# Redesigning an antibody Fv against a Clostridium ATP cone protein

The target is an ATP cone domain-containing protein from an unclassified Clostridium.

Target sequence: MVIIKKDGRLENFNIDKLITSIKNTFSDCNELLNQSDINYIRNTFNSKLTNFIRRNPDRQISSLEIKMFLFESLRECGFNDIAKKYILF

Starting Fv, with heavy (HC) and light (LC) chains each numbered sequentially: VH: EVQLVESGGGLVKPGGSLKLSCAASGFTFSDFHMSWVRQTPEKRLEWVATIYPGGGYKYYPDSVKGRFTISRDNAKNSLYLQMSSLRSEDTAMYYCARGPRRASLSGGWPYWGQGTSVTVSS VL: EIVLTQSPALMAASPGEKVTITCSVSLSIDTHFLFWYQQKSETSPKPWIYGTSNLNSGVPVRFSGSGSGTSYSLTISSMEAEDAATYYCQQDWDAPITFGGGTKLEIK

A model of the two together, with the target as the first chain:
Amino acid sequence: MVIIKKDGRLENFNIDKLITSIKNTFSDCNELLNQSDINYIRNTFNSKLTNFIRRNPDRQISSLEIKMFLFESLRECGFNDIAKKYILF
Amino acid sequence: EVQLVESGGGLVKPGGSLKLSCAASGFTFSDFHMSWVRQTPEKRLEWVATIYPGGGYKYYPDSVKGRFTISRDNAKNSLYLQMSSLRSEDTAMYYCARGPRRASLSGGWPYWGQGTSVTVSS
Amino acid sequence: EIVLTQSPALMAASPGEKVTITCSVSLSIDTHFLFWYQQKSETSPKPWIYGTSNLNSGVPVRFSGSGSGTSYSLTISSMEAEDAATYYCQQDWDAPITFGGGTKLEIK
Repeated sequence: MVIIKKDGRLENFNIDKLITSIKNTFSDCNELLNQSDINYIRNTFNSKLTNFIRRNPDRQISSLEIKMFLFESLRECGFNDIAKKYILF
Repeated sequence: EVQLVESGGGLVKPGGSLKLSCAASGFTFSDFHMSWVRQTPEKRLEWVATIYPGGGYKYYPDSVKGRFTISRDNAKNSLYLQMSSLRSEDTAMYYCARGPRRASLSGGWPYWGQGTSVTVSS
Repeated sequence: EIVLTQSPALMAASPGEKVTITCSVSLSIDTHFLFWYQQKSETSPKPWIYGTSNLNSGVPVRFSGSGSGTSYSLTISSMEAEDAATYYCQQDWDAPITFGGGTKLEIK
């Protein structure tokens, strides 16, 4: 899947970079992630992304939209404080 | 002081149903993962179910999946376990346990209730 | 599923003896997610050691934990009568959450 960066460039979406970003945000908050937490966040995110693509099949997705899907996923998983810190940067 | 008080256990026939409750106090209940853990007559400890703080995510081992449902009422500081299609191997002491806080390092399950006994027999 | 195998299942020790209980894990886990519980007769399990090596509040300093990868242990440097109990290891690295079968430690 290809996403549109803020500067207009096209980039391949990489879920592993997203997971790394989540792990870094947890580490910055002195929080630990186990595999079950990672799987829950990943599955929640993938569900939101799949539903969005299904409803908007011709639309390209921006990196900002990806960030917002992750924010919403972190909130649904109960990581509200982490979600707030993630969305700031 | 953290307190977890289980109730609703009893004697039930195979195929029957029970609903367990756990009343929580002394902490912000809505911040924590909550779990049910059981101890069999053979003294084996078995995880039964976990529910995330918001109540939107629940997970179970294969042994109870489809038969047991964990739920929580954050306004009432209460945790529940709905058990159905009960089998003799479900006979155990059932404990309510507080899991990790959603935004802190985990220390395992630092608080366990006293348990409620479930016996499934003919 | 991550299987935890405790050894021995039953042991006895005299006062003052060093005790070592082992927990073998079927695949490597993050050491922050390995836990030990102490259970005495007629009581619920009590959290004892968390993150492999950190003592919970109120745990005597004669207890220690160590390990990495697939091999973990709980050690009592000098056995005391009050240490007679059943000890369980537990992992919370990946679902399903699993426990060891327990080690019953008796005083001679």

All structures and binding effects here are computed, so treat them as plausible estimates rather than measurements.

## HC Tyr52→Asp + HC Arg102→Leu

HC Tyr52 in CDR-H2 hydrogen-bonds to target Asp37 and rests against Tyr40 and Phe79, while HC Arg102 in CDR-H3 bonds to the target's Gly78 backbone. Can aspartate and leucine replace them?

Result: Against the starting design, our first reference, the pair is predicted to be severely damaging. No reliable pose emerges. Aspartate may repel target Asp37, and leucine's side chain cannot hydrogen-bond.

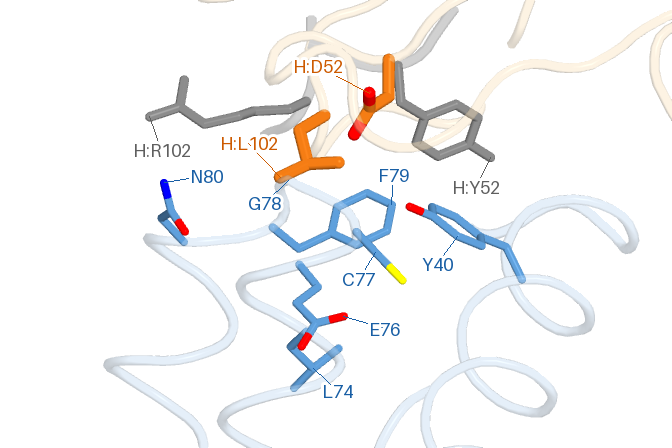
HC Tyr52→Asp + HC Arg102→Leu are overlaid on the reference pose near target Tyr40, Gly78 and Phe79, with old side chains gray, new ones orange and target residues blue. In every panel, a dashed line is a polar contact in that particular model; a bond that most other predictions lack is treated as absent in the text.

## HC Leu105→Arg + LC Ala95→Phe

HC Leu105 in CDR-H3 touches target Leu32, and the backbone of LC Ala95 in CDR-L3 bonds to target Ser36. What do larger residues do here?

Result: They are predicted to be tolerated, without gain, so the reference stays. HC Arg105 has no stable partner, and HC Tyr52 leaves target Phe79. LC Phe95 trades its bond for packing against target Ser36, which now bonds to the LC Trp93 backbone, perhaps offsetting the losses.

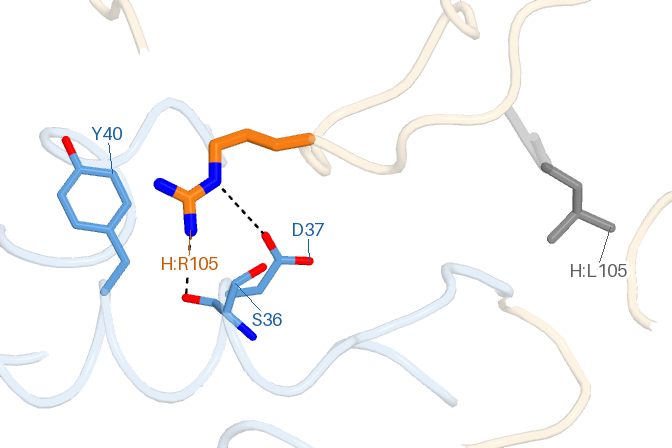
HC Leu105→Arg is shown with target Ser36, Asp37 and Tyr40.

## HC Tyr57→Lys + LC Phe33→Asn

HC Tyr57 in CDR-H2 leans on target Tyr40, and LC Phe33 in CDR-L1 covers target Leu32, Leu33 and Asn34. How do polar side chains compare with these rings?

Result: The prediction is strongly damaging, and the Fv cannot be placed with confidence. Lost aromatic packing at either site is a plausible cause.

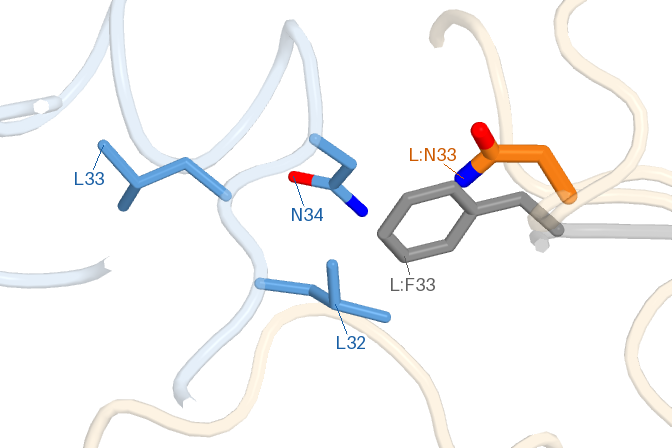
LC Phe33→Asn is overlaid on the reference pose beside target Leu32, Leu33 and Asn34.

## HC Ala103→Gly + LC Phe33→Leu

HC Ala103 in CDR-H3 grazes target Glu31, while LC Phe33 lies across target residues Leu32 to Asn34. What if both shrink, with the latter staying hydrophobic?

Result: This variant is predicted to be highly damaging, with no dependable pose. Leucine may substitute poorly for a flat ring, or glycine may loosen CDR-H3.

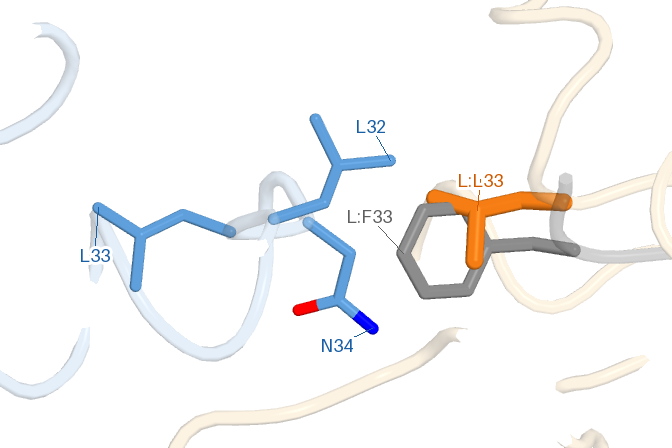
LC Phe33→Leu appears with target Leu32, Leu33 and Asn34.

## HC Arg102→Asp + LC Asp94→Tyr

HC Arg102 bonds to the target's Gly78 backbone, and LC Asp94 in CDR-L3 contacts target Gln35. What follows from reversing one charge and replacing the other with a ring?

Result: The substitutions are predicted to be damaging, and the pose is uncertain. Aspartate cannot donate hydrogen bonds as arginine does, which may contribute.

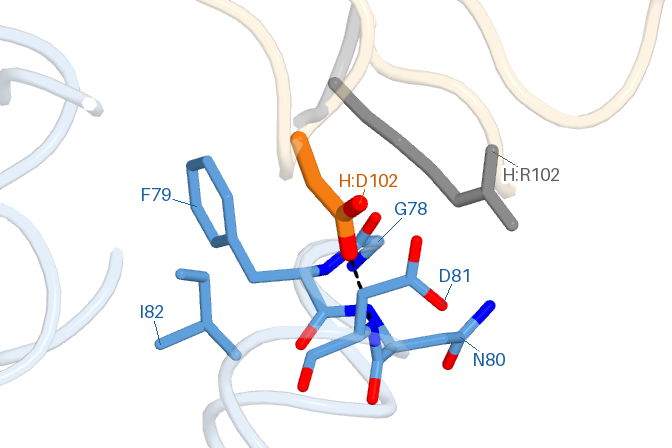
HC Arg102→Asp is drawn with target Gly78, Phe79 and Asp81.

## HC Tyr52→Asn + LC Asp94→Gln

HC Tyr52 meets target Asp37, Tyr40 and Phe79, while LC Asp94 sits against target Gln35. Can neutral amides fill these roles?

Result: A severely damaging effect is predicted, with no trustworthy pose. Asparagine can donate a hydrogen bond but probably lacks tyrosine's reach and packing surface. Glutamine's share is unknown.

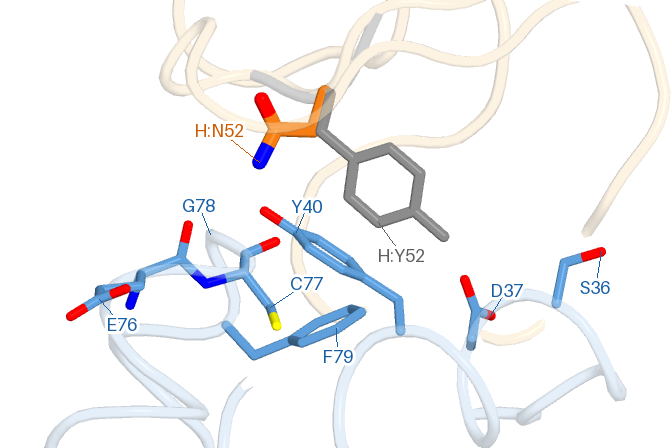
HC Tyr52→Asn is overlaid on the reference pose near target Asp37, Tyr40 and Phe79.

## HC Tyr52→Phe + LC Asp94→Tyr

HC Tyr52 offers target Asp37 a hydroxyl, and LC Asp94 touches target Gln35. What if the first keeps only its ring and the second gains one?

Result: This is predicted to be damaging, again without a settled pose. The setback is milder than with aspartate or asparagine at HC position 52, suggesting that ring and hydroxyl both matter, although the accompanying substitutions differ.

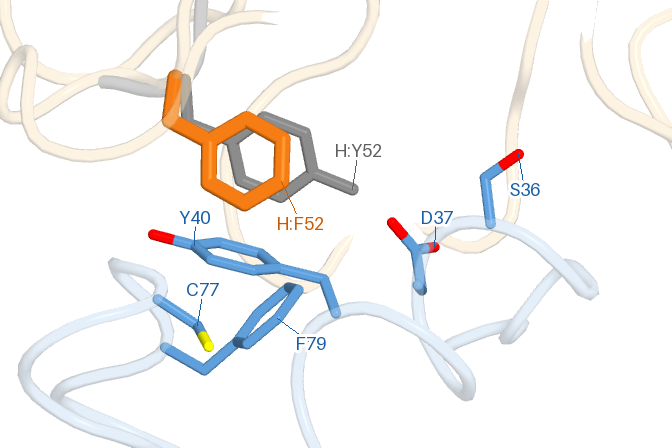
HC Tyr52→Phe is overlaid on the reference pose beside target Asp37, Tyr40 and Phe79.

## HC Tyr57→His + HC Trp109→Gly

HC Tyr57 rests against target Tyr40, whereas HC Trp109 in CDR-H3 has no lasting target contact. How does the Fv respond to one smaller ring and one deleted side chain?

Result: The pair is predicted to be advantageous and becomes the reference. HC His57 still meets target Tyr40. HC His33 gains a hydrogen bond to target Asp37, and HC Arg102 a salt bridge to target Glu31. Removing tryptophan may let CDR-H3 resettle, but neither substitution is tested alone.

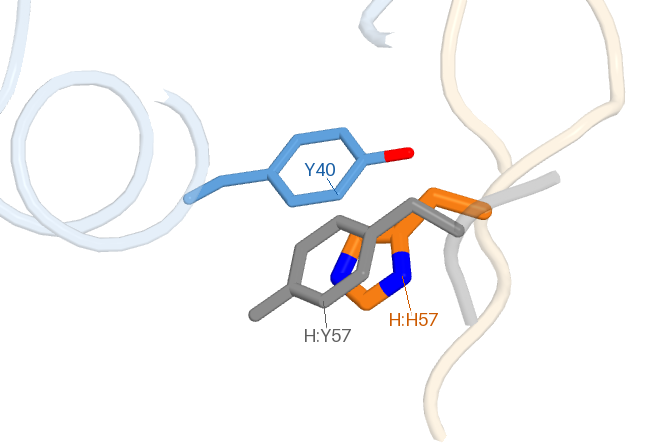
HC Tyr57→His is shown beside target Tyr40.

## HC Arg102→Trp + LC Trp93→Ile

HC Arg102 now pairs with target Glu31. LC Trp93 in CDR-L3 covers target Asn34 and Gln35, bonding backbone to backbone with the latter. Do tryptophan and isoleucine suit these sites?

Result: They are predicted to be damaging. HC Trp102 only brushes target Asn30, Glu31 and Leu32, while LC Ile93 keeps the backbone bond but loses the packing. Either the missing salt bridge or the smaller LC surface could be responsible.

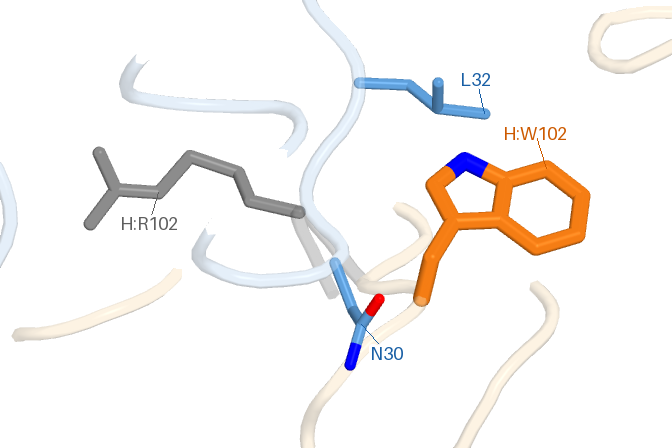
HC Arg102→Trp appears with target Asn30 and Leu32.

## HC His57→Phe + HC Arg102→Met

HC His57 contacts target Tyr40, and HC Arg102 bridges to target Glu31. Can nonpolar residues of similar shape stand in?

Result: The exchange is predicted to be damaging. HC Phe57 retains the ring contact, but HC Met102 merely grazes target Leu32, and HC His33 loses its bond to target Asp37. Length without charge seems insufficient at HC position 102.

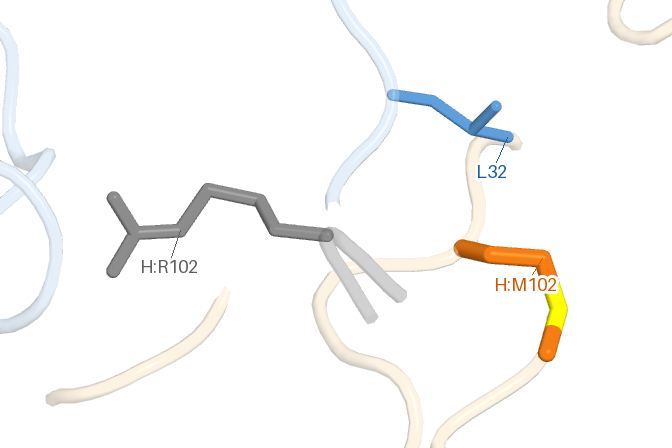
HC Arg102→Met is drawn near target Leu32.

## LC Phe33→Ile + LC Trp93→Arg

Together, these LC rings cover target residues Leu32 to Gln35. What happens with a branched side chain and a charged one?

Result: The variant is predicted to be damaging. LC Ile33 hardly reaches the target, and LC Arg93 retains only its backbone bond. HC Tyr59 gains contact with target Ser36 and LC Asp92 a bond to target Asn34, but LC Ala95 loses its Ser36 bond. The gains apparently cannot replace broad aromatic packing.

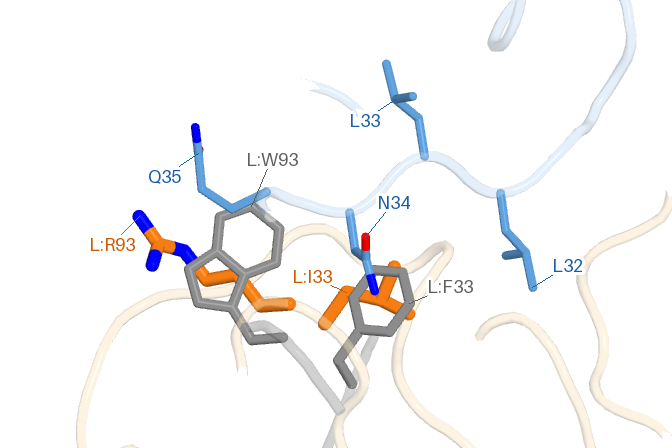
LC Phe33→Ile + LC Trp93→Arg are shown along target residues Leu32 to Gln35.

## HC Ser104→Tyr + LC Phe33→Ala

HC Ser104 in CDR-H3 skims target Asn30 and Leu32, while LC Phe33 spans target Leu32 to Asn34. What if one chain gains a ring as the other loses one?

Result: The swap is predicted to be tolerated, leaving the reference unchanged. The pose shifts: HC Tyr104 bonds to target Asn80 and contacts Asp81, while LC Ala33 touches only target Leu32. HC Pro53, Tyr59 and Arg101 gain packing, but bonds to target Ser36 and Asp37 disappear. The new contacts may compensate for the lost phenylalanine.

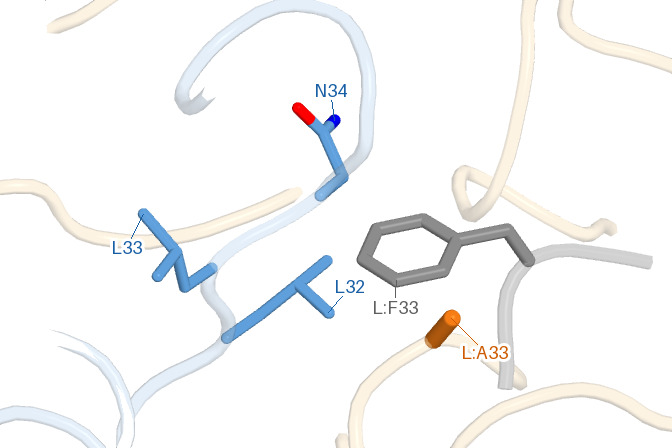
LC Phe33→Ala appears beside target Leu32, Leu33 and Asn34.

## HC Tyr52→Leu + LC Trp93→His

HC Tyr52 engages target Asp37, Tyr40 and Phe79, and LC Trp93 lies over target Asn34 and Gln35. Will smaller side chains serve?

Result: The predicted effect is damaging. HC Leu52 contacts target Cys77 instead, and LC His93 keeps target Gln35 but loses Asn34. Reduced coverage and the missing hydroxyl are likely causes.

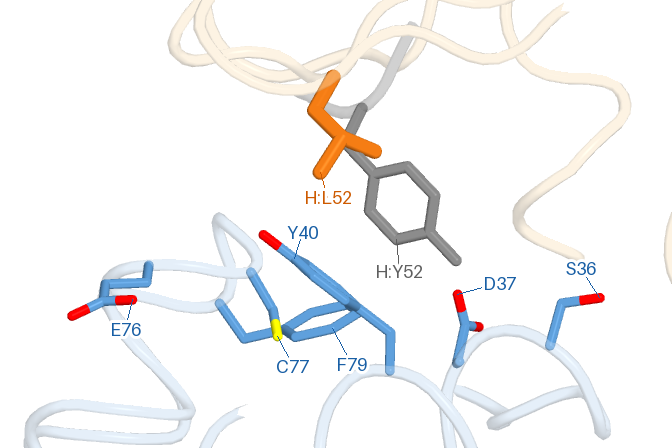
HC Tyr52→Leu is drawn with target Asp37, Tyr40, Cys77 and Phe79.

## HC Ser104→Thr + HC Leu105→Asn

In this reference, HC Ser104 lightly touches target Asn30 and Leu32, and HC Leu105 has no consistent partner. Do substitutions at such peripheral sites matter?

Result: They are predicted to be advantageous, and this variant becomes the reference. HC Thr104 just grazes target Asn30 and HC Asn105 makes no stable contact, so the contacts do not explain the gain.

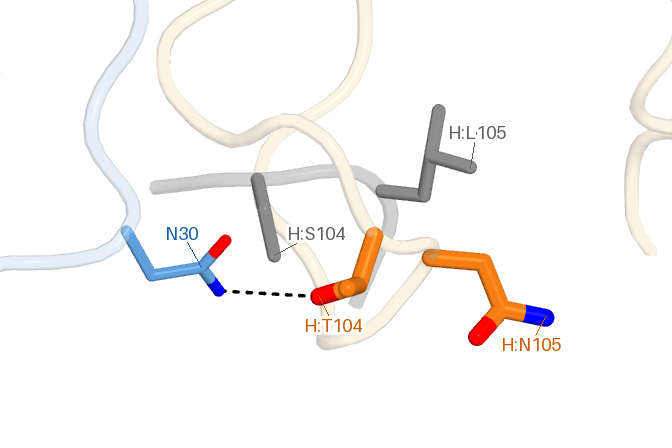
HC Ser104→Thr + HC Leu105→Asn are shown near target Asn30.

## HC Pro53→Ala + LC Asp92→Ser

HC Pro53 in CDR-H2 brushes target Gly78, and LC Asp92 in CDR-L3 bonds through its backbone to target Asn34. How do alanine and serine fare?

Result: This pair is predicted to be damaging. LC Ser92 keeps the bond, and HC Ala53 loses only a marginal contact. That explains little, though the original residues may help shape their loops.

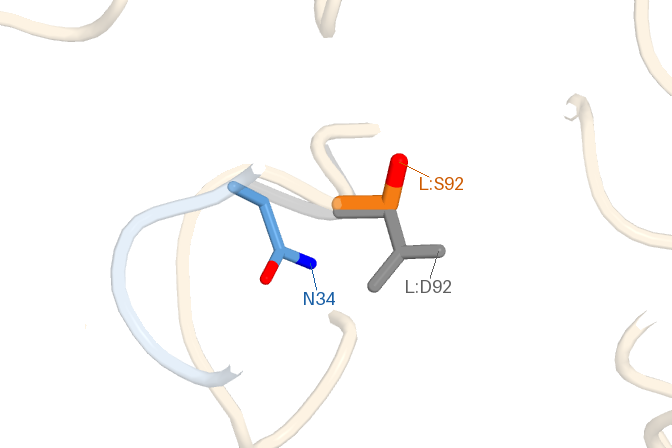
LC Asp92→Ser appears beside target Asn34.

## HC Ala103→Ser + HC Thr104→Ser

Both residues skim target Asn30, and HC Ala103 also brushes target Leu32. What do adjacent serines change?

Result: They are predicted to be tolerated, with no net benefit, and are not kept. HC Ser104 bonds to the target's Asn30 backbone, and HC Asn105 touches that residue. HC Arg102 gains a backbone bond to target Leu32 and a salt bridge to Asp37. Losses may cancel these gains: HC His33 leaves target Asp37 and Phe79, and HC Arg101 loses its bridge to target Glu31.

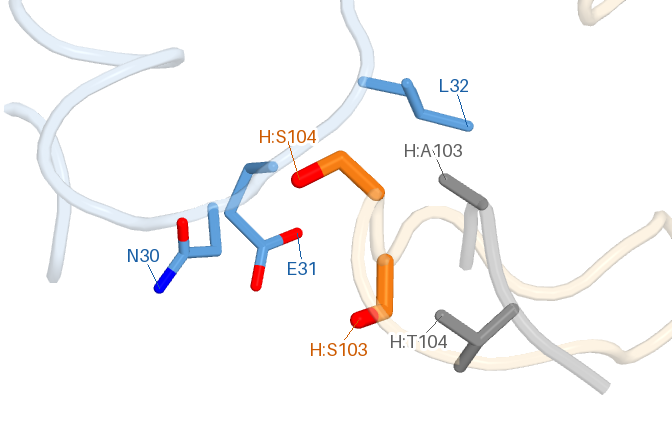
HC Ala103→Ser + HC Thr104→Ser are drawn with target Asn30, Glu31 and Leu32.

## HC Arg101→Ser + HC Ala103→Ser

HC Arg101 in CDR-H3 forms salt bridges with target Glu31 and Asp81 and a backbone bond with Leu32. HC Ala103 grazes target Asn30 and Leu32. What happens when both become serine?

Result: The variant is predicted to be advantageous and becomes the reference. The serines scarcely touch the target, but HC Arg102 takes over the Leu32 backbone bond and pairs with target Asp37, while HC Thr104 bonds to the target's Asn30 backbone. HC His33 leaves target Asp37 and Phe79. The loop may fit better, although similar contacts bring no gain in the preceding variant.

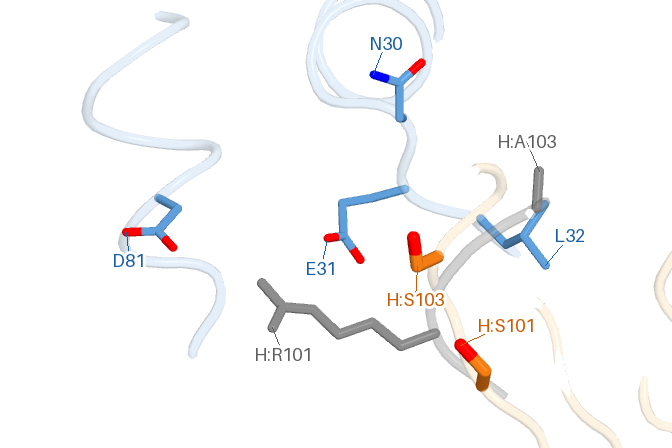
HC Arg101→Ser + HC Ala103→Ser are shown with target Asn30, Glu31, Leu32 and Asp81.

## The final design

This last reference is the best overall, with a confidently modelled interface and a large predicted advantage over the start. It carries HC Tyr57→His + Arg101→Ser + Ala103→Ser + Ser104→Thr + Leu105→Asn + Trp109→Gly, with LC unchanged.

Final sequence: VH: EVQLVESGGGLVKPGGSLKLSCAASGFTFSDFHMSWVRQTPEKRLEWVATIYPGGGHKYYPDSVKGRFTISRDNAKNSLYLQMSSLRSEDTAMYYCARGPSRSTNSGGGPYWGQGTSVTVSS VL: EIVLTQSPALMAASPGEKVTITCSVSLSIDTHFLFWYQQKSETSPKPWIYGTSNLNSGVPVRFSGSGSGTSYSLTISSMEAEDAATYYCQQDWDAPITFGGGTKLEIK

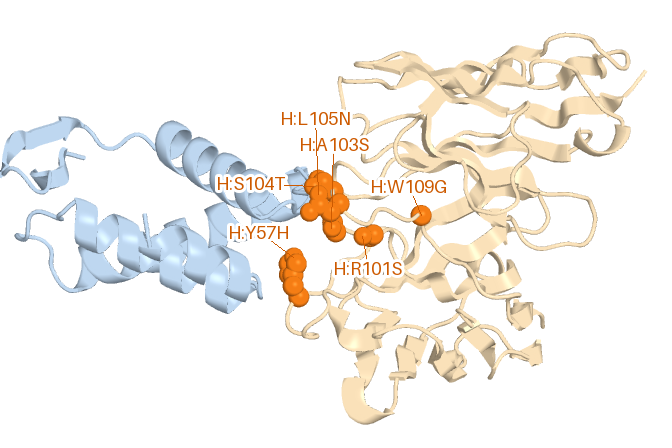
The final complex shows the target in pale blue, the Fv in pale orange and substituted side chains as orange spheres.

## What this target wants

The predictions favor aromatic cover and backbone hydrogen bonds along target residues Asn30 to Ser36. LC Phe33 and Trp93 supply broad rings, assisted by LC His32, while LC Asp92 to Ala95 and HC Arg102 and Thr104 supply the bonds.

At target Asp37 and Tyr40, they favor a hydroxyl-bearing ring at HC Tyr52, a ring such as histidine at HC position 57, and a long, positive side chain at HC Arg102. Around that arginine, small polar residues do well.

They argue against replacing HC Tyr52, HC Arg102 or LC Trp93, or shrinking LC Phe33 without compensating contacts. Because every variant changes two residues, these preferences remain inferences from pairs.